# A nanobody against a WD40 repeat surface

A patch of greasy side chains on β-strands, bordered by polar, glycine-rich loops, poses a problem of fit: a binder must cover the hydrocarbon without crowding it or leaving polar groups unpaired. Here the patch belongs to a WD40 repeat domain-containing protein from an unclassified Leptolyngbyaceae cyanobacterium, and the binder is a nanobody. None of these designs has been made or assayed; all structures and outcomes are computed.

Target: MGEPGGHKDVVSAVTFSSDGQQLASASWDKSVKLWNAATGQLLQTFQGHGDRVTTVTFIDEQAIASASLDNTVKIWNAQTGQSLQNIAAHSDWVLSVTAQPSAQTLVSSSSDATIKVWR

Starting nanobody: QVQLVESVGGLVQPGDSLRLSCAASGPTDNIQGMAWFRQVPGKEREFVSHIDRRGKTSYADSVEGRFTISRDSAKRTVYLQMNTLAPEDTAAYYCAAVLLQVGPGGGRTVSVSWGQGTLVTVSS

Predicted structure:
Amino acid sequence: MGEPGGHKDVVSAVTFSSDGQQLASASWDKSVKLWNAATGQLLQTFQGHGDRVTTVTFIDEQAIASASLDNTVKIWNAQTGQSLQNIAAHSDWVLSVTAQPSAQTLVSSSSDATIKVWR
Amino acid sequence: QVQLVESVGGLVQPGDSLRLSCAASGPTDNIQGMAWFRQVPGKEREFVSHIDRRGKTSYADSVEGRFTISRDSAKRTVYLQMNTLAPEDTAAYYCAAVLLQVGPGGGRTVSVSWGQGTLVTVSS
Repeated sequence: MGEPGGHKDVVSAVTFSSDGQQLASASWDKSVKLWNAATGQLLQTFQGHGDRVTTVTFIDEQAIASASLDNTVKIWNAQTGQSLQNIAAHSDWVLSVTAQPSAQTLVSSSSDATIKVWR
Repeated sequence: QVQLVESVGGLVQPGDSLRLSCAASGPTDNIQGMAWFRQVPGKEREFVSHIDRRGKTSYADSVEGRFTISRDSAKRTVYLQMNTLAPEDTAAYYCAAVLLQVGPGGGRTVSVSWGQGTLVTVSS
């Protein structure tokens, strides 16, 4: 059993939820995973990106955004694992995504030489 | 079995600066990033800052511009430079290390090791 809980390729980013109870990880295995920070227990796996995931961030305690070399940003329900939104954000690799929860915005940057703001 | 030891905090005046350090020991090659959290008694622990393996930093809105996270990767030590301290910054500060472990079947898993915490008090 090679897959219980673990990423199959490089982990490209890891970030904490605001209360420190959870970690989100992005991987070249095209997935995002959510972990209990204290125990290391895997809580969720988010599948659906078509290429390496480059960054992950919490929008709030309920939602996670991920950026990928598949040129998209995806939004996920952190509690259910459900895909909430697929944003065809850029014409080339999305290199980062950052959340501004107070302004209810995401900011993405890309190899297409642009930075975009999403609501 | 990564162990984290924070420096001694302190009692300071509003407007002062303080630098915390946290040294990691044990099998430190699997550390993917280090972070600071803080906790006021009776409240939930809150994120302060994180620095990942590649040196990318992030900060809570409440401290951005005043606090700076940095590291000495050769010694696996993380620092938190806290400038322009205010009474609202009074808390126990905890160091954390994000660990990557290879489990059965070769999967990569993520967990956290926590320090004991150190008290920073900003007088009112």

Numbering is sequential along each chain, not by an antibody scheme. Initially, the binder's Ala35, Phe37 and His50 meet target Phe16, while CDR3 covers target Val11, Val14, Leu23 and Trp35. Each mutant is built on the running best and compared with it.

## CDR3 and the hydrophobic strands

P104I/R108S/S111N/V112F is far less likely to bind, by the model. Previously, binder Arg108 lay against target Asp9 and Val11, and binder Val112 against target Phe16, Leu23 and Ala37. The mutant has no reliable pose, so no single change can be blamed.

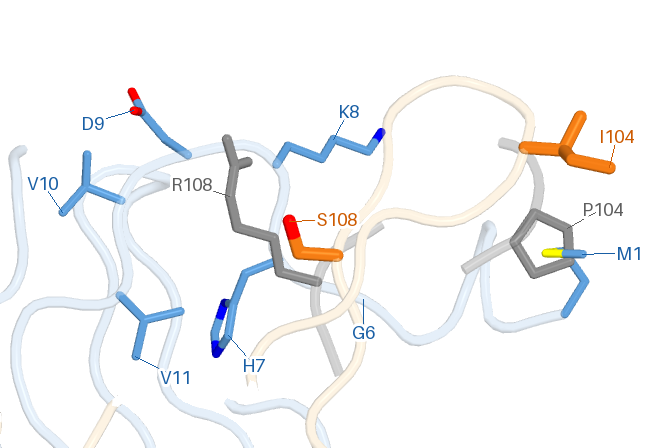
R108S and P104I near target Met1, His7, Asp9 and Val11, with old side chains gray, new ones orange and target residues blue. Each close-up shows one of several predicted models, with close polar atoms joined by dashes; the text follows the consensus of the predictions, so the two can differ.

T109I leaves the predicted chance of binding about level. Isoleucine rests on target Trp35 as threonine did, and binder Arg108 gains a hydrogen bond to the target's Asp9 backbone. Extra hydrocarbon here seems to buy little, and Thr109 stays.

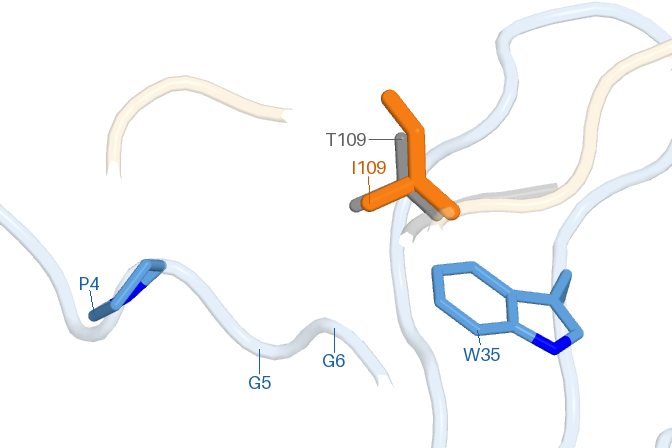
T109I beside target Trp35 and Pro4.

G105D/R108P/T109G/V110L is less likely to bind, by the model. Binder Asp105 forms a salt bridge with target Lys8, and Pro108 preserves the backbone hydrogen bond to target His7. However, position 108 leaves target Val11, 109 leaves Trp35 and 110 leaves Leu23, while binder Val98 and Val112 lose target Val14 and Phe16, respectively. The lost packing may outweigh the new ion pair.

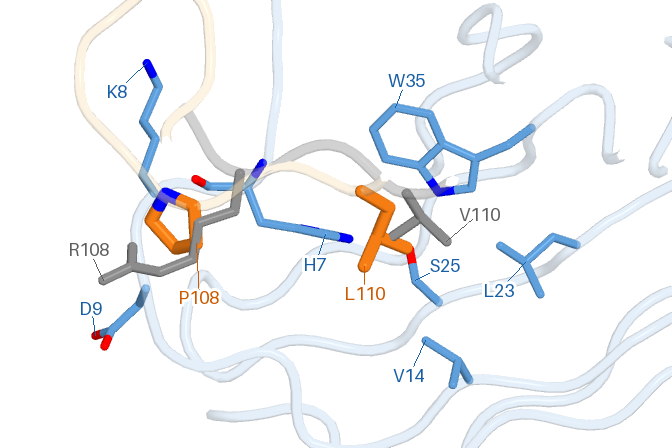
R108P and V110L with target His7, Lys8, Val14 and Trp35.

## Around target Phe16 and Leu23

A35F lowers the modelled likelihood of binding. The new CDR1 ring touches target Phe16, as alanine did, but the pose shifts and CDR3 loses packing on target Val14, Phe16 and Leu23. Alanine probably leaves room that the target's own ring needs.

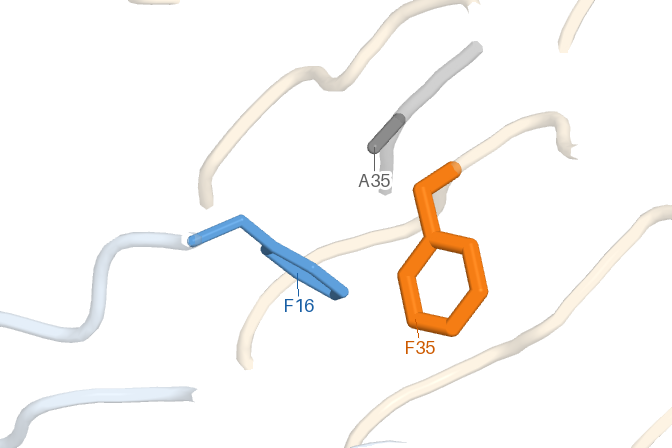
A35F next to target Phe16.

With G105Q/G106S/V112W, the model finds binding far less likely. The binder's glycines only grazed the target's N-terminal loop, whereas Val112 sat against target Phe16, Leu23 and Ala37. No dependable pose emerges; tryptophan may be too bulky, though lost loop flexibility could also matter.

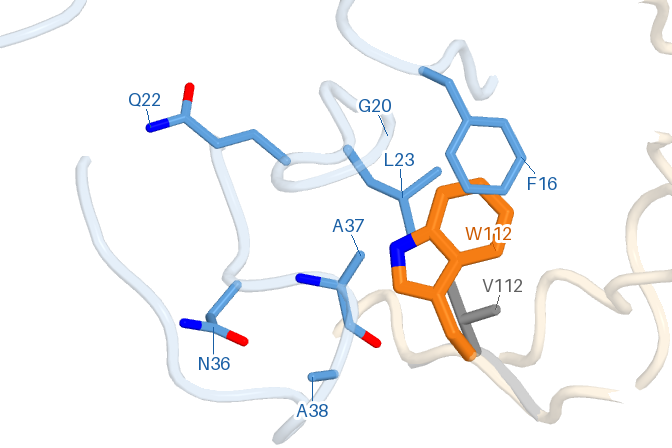
V112W laid onto the earlier design's pose, near target Phe16, Leu23 and Ala37.

K56I/G106V/G107S/V110S is also far less likely to bind, by the model, which cannot place it confidently. Binder Lys56 had no steady contact and the glycines were peripheral, but Val110 covered target Val14, Leu23 and Trp35. A small, polar serine would suit that patch poorly, although its effect is not isolated.

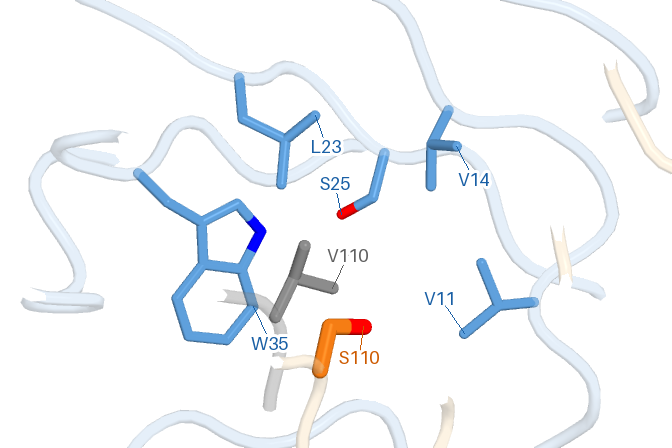
V110S with target Val14, Leu23 and Trp35.

V112F alone makes predicted binding far less likely. Phenylalanine meets the same target residues as valine, Phe16, Leu23 and Ala37, so the contacts do not explain the drop. A rigid ring may fit badly here, consistent with both earlier mutants carrying an aromatic at 112.

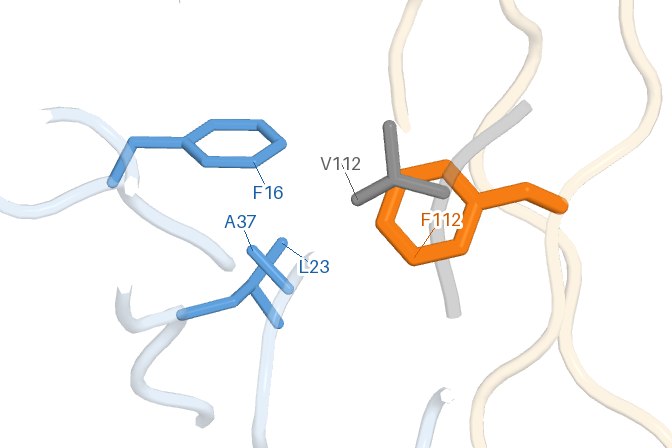
V112F among target Phe16, Leu23 and Ala37.

V110L is more likely to bind, by the model, and becomes the running best. Leucine keeps target Val14 and Trp35 but gives up Leu23, so any better fit from its longer reach is an inference. The earlier setback with G105D/R108P/T109G/V110L presumably came from the other changes or their combination.

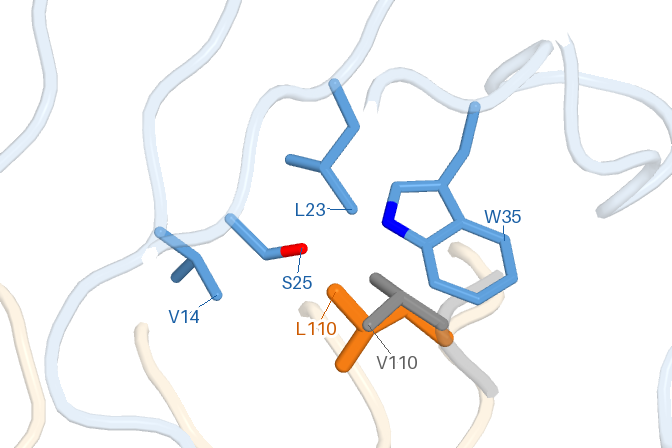
V110L beside target Val14, Leu23 and Trp35.

V112L makes no real difference to predicted binding and is set aside. Leucine holds target Phe16 and Ala37 but loses Leu23. Meanwhile, binder Phe47 reaches target Gly20, and binder Lys56 hydrogen-bonds to the target's Val97 backbone. Position 112 apparently tolerates a flexible aliphatic group better than a ring.

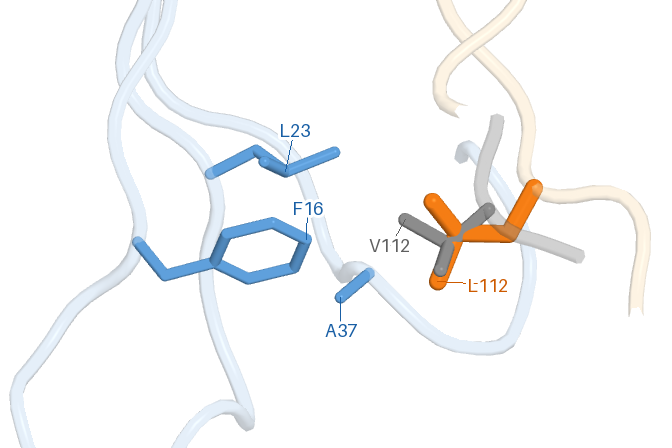
V112L with target Phe16, Leu23 and Ala37.

## CDR2 and the target backbone

K56R/S58K/V112L raises the modelled chance of binding and is carried forward. Binder Ser58 had no steady contact; Lys58 lies along target Phe16 and hydrogen-bonds to its backbone, using both its hydrocarbon stem and its amine. Binder Arg56 brushes target Ser12, Ala13 and Thr55, and Leu112 packs as it did alone. Since V112L alone was neutral, the CDR2 pair probably supplies the gain.

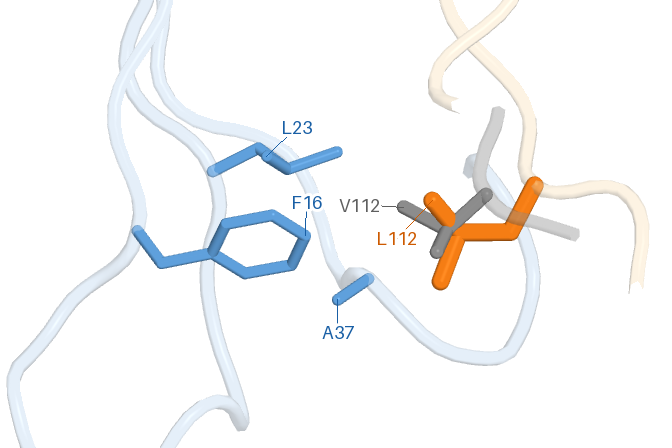
V112L near target Phe16, Leu23 and Ala37.

## Around target Val11 and Val14

Q32L/G105D/R108L is about as likely to bind as the running best, by the model, and is not kept. Binder Leu32 adds target Val11 to glutamine's contact with Val14, and binder Leu110 regains target Leu23. Binder Leu108 retains target His7 and Val11 but loses Asp9, while Asp105 only skims the target's N-terminal loop. Gains and losses may cancel.

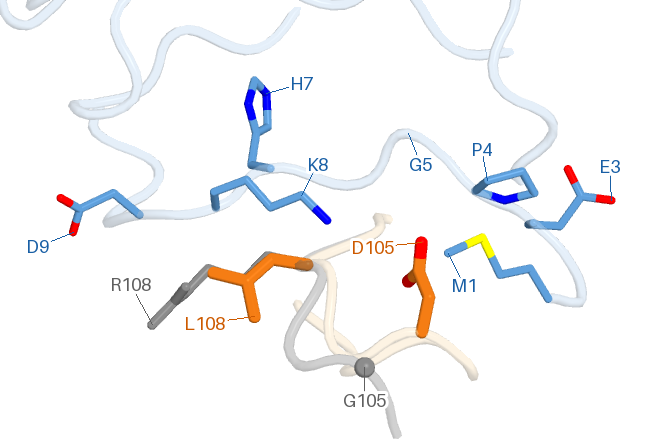
R108L and G105D near target Pro4, His7, Lys8 and Asp9.

For D52A/G107S/L110R, predicted binding is far less likely, and no trustworthy pose results. Binder Asp52 and Gly107 made only glancing contacts, whereas Leu110 packed on target Val14 and Trp35. Burying arginine's charge there is a plausible cause, though unproven.

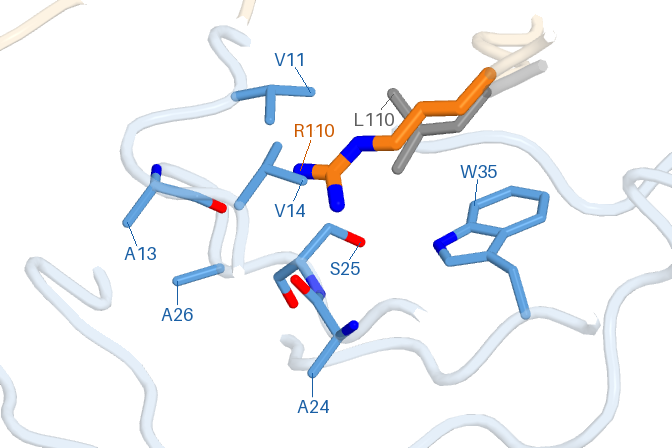
L110R laid onto the earlier design's pose, near target Val14 and Trp35.

Q32L/Q101N/V102I/T109G is more likely to bind, by the model, and takes over as the running best. Binder Leu32 again spans target Val11 and Val14. Gly109 largely releases target Trp35, and binder Leu110 recovers target Leu23. Binder positions 101 and 102 have no steady contact before or after. Better coverage of the valines or a resettled CDR3 could contribute, but neither is isolated.

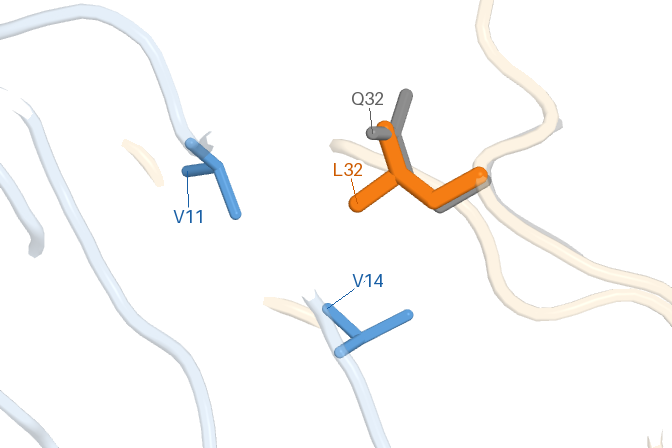
Q32L beside target Val11 and Val14.

L32M leaves the modelled odds of binding essentially unchanged. Methionine covers target Val11 and Val14 just as leucine does, suggesting that either nonpolar shape serves. Leu32 stays.

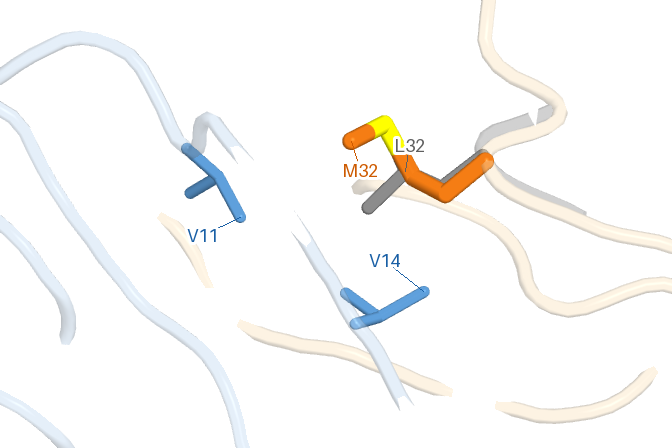
L32M with target Val11 and Val14.

## The Phe16 strand and the N-terminal loop

A35V/K58R/I102F is far less likely to bind, by the model. Binder Arg58 keeps the hydrogen bond to the target's Phe16 backbone and adds others to Thr15 and the Ser17 backbone, but no longer packs on Phe16. Binder Val35 still touches that residue, and Phe102 makes no steady contact. Binder Arg108 loses target Val11, and Leu110 loses target Val14. Crowding at 35 would echo A35F, but the cause is unresolved.

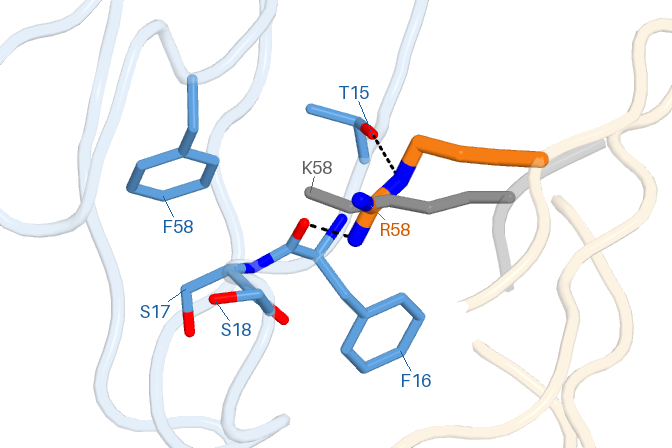
K58R near target Thr15, Phe16 and Ser17.

T57I/G105D/R108L improves the predicted chance of binding and is kept. Binder Asp105, replacing a glycine with no steady contact, packs on target Pro4 and hydrogen-bonds to the Gly5 backbone; binder Pro104 also meets Pro4. Binder Leu108 holds target His7 and Val11, giving up Asp9 and a hydrogen bond to the Lys8 backbone. Binder Leu32 loses target Val11, and position 57 still lacks a steady contact. G105D/R108L appeared in a neutral mutant earlier, so the gain may depend on Ile57 or on the CDR3 changes adopted since, including Gly109.

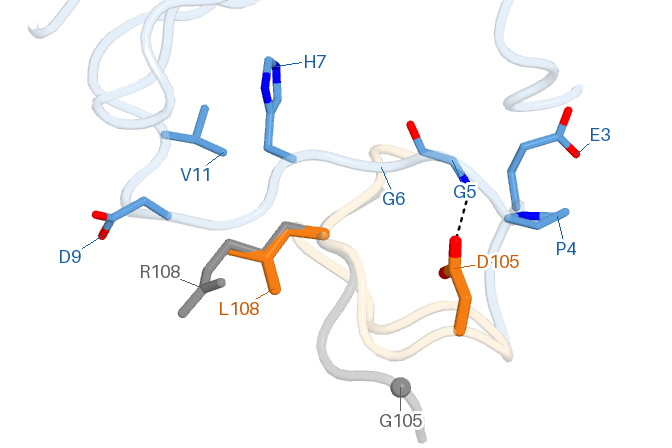
R108L and G105D with target Pro4, Gly5, His7 and Val11.

## The whole interface

The best design overall carries Q32L/K56R/T57I/S58K/Q101N/V102I/G105D/R108L/T109G/V110L/V112L. By the model, it is far more likely to bind than the starting nanobody, and its interface is predicted with confidence.

Final nanobody: QVQLVESVGGLVQPGDSLRLSCAASGPTDNILGMAWFRQVPGKEREFVSHIDRRGRIKYADSVEGRFTISRDSAKRTVYLQMNTLAPEDTAAYYCAAVLLNIGPDGGLGLSLSWGQGTLVTVSS

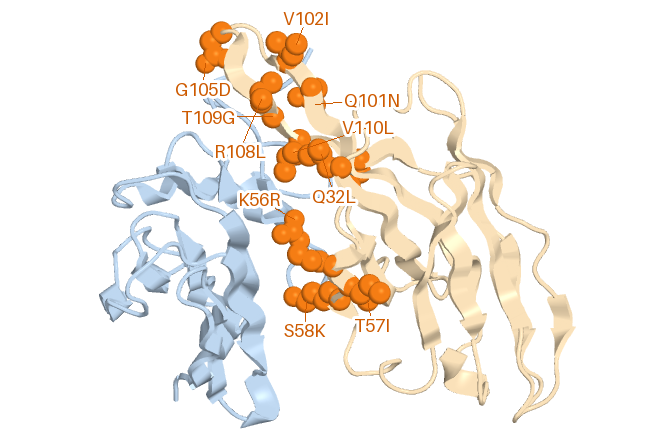
The final complex, with the target pale blue, the binder pale orange and side chains that differ from the start as orange spheres.

The predictions favor moderately sized aliphatic side chains over this target's hydrophobic strands: leucine at binder position 110 against target Val14, Leu23 and Trp35, valine or leucine at 112 against Phe16 and Ala37, and leucine or methionine at 32 against Val14. Target Phe16 is the hub, also surrounded by the binder's small Ala35 and by Phe37, Phe47, His50 and Val98.

At the rim, the favored design pairs polar side chains with target backbone: binder Arg56 with Ser12, Lys58 with Phe16, and Asp105 with Gly5. Binder Leu108 maintains the backbone hydrogen bond to target His7 while covering Val11. These choices are supported only in combination.

The predictions argue against aromatic rings at binder positions 35 and 112 and, less directly, against valine at 35 or a polar or charged residue at 110. They also discourage accepting new hydrogen bonds or salt bridges at the cost of hydrophobic packing.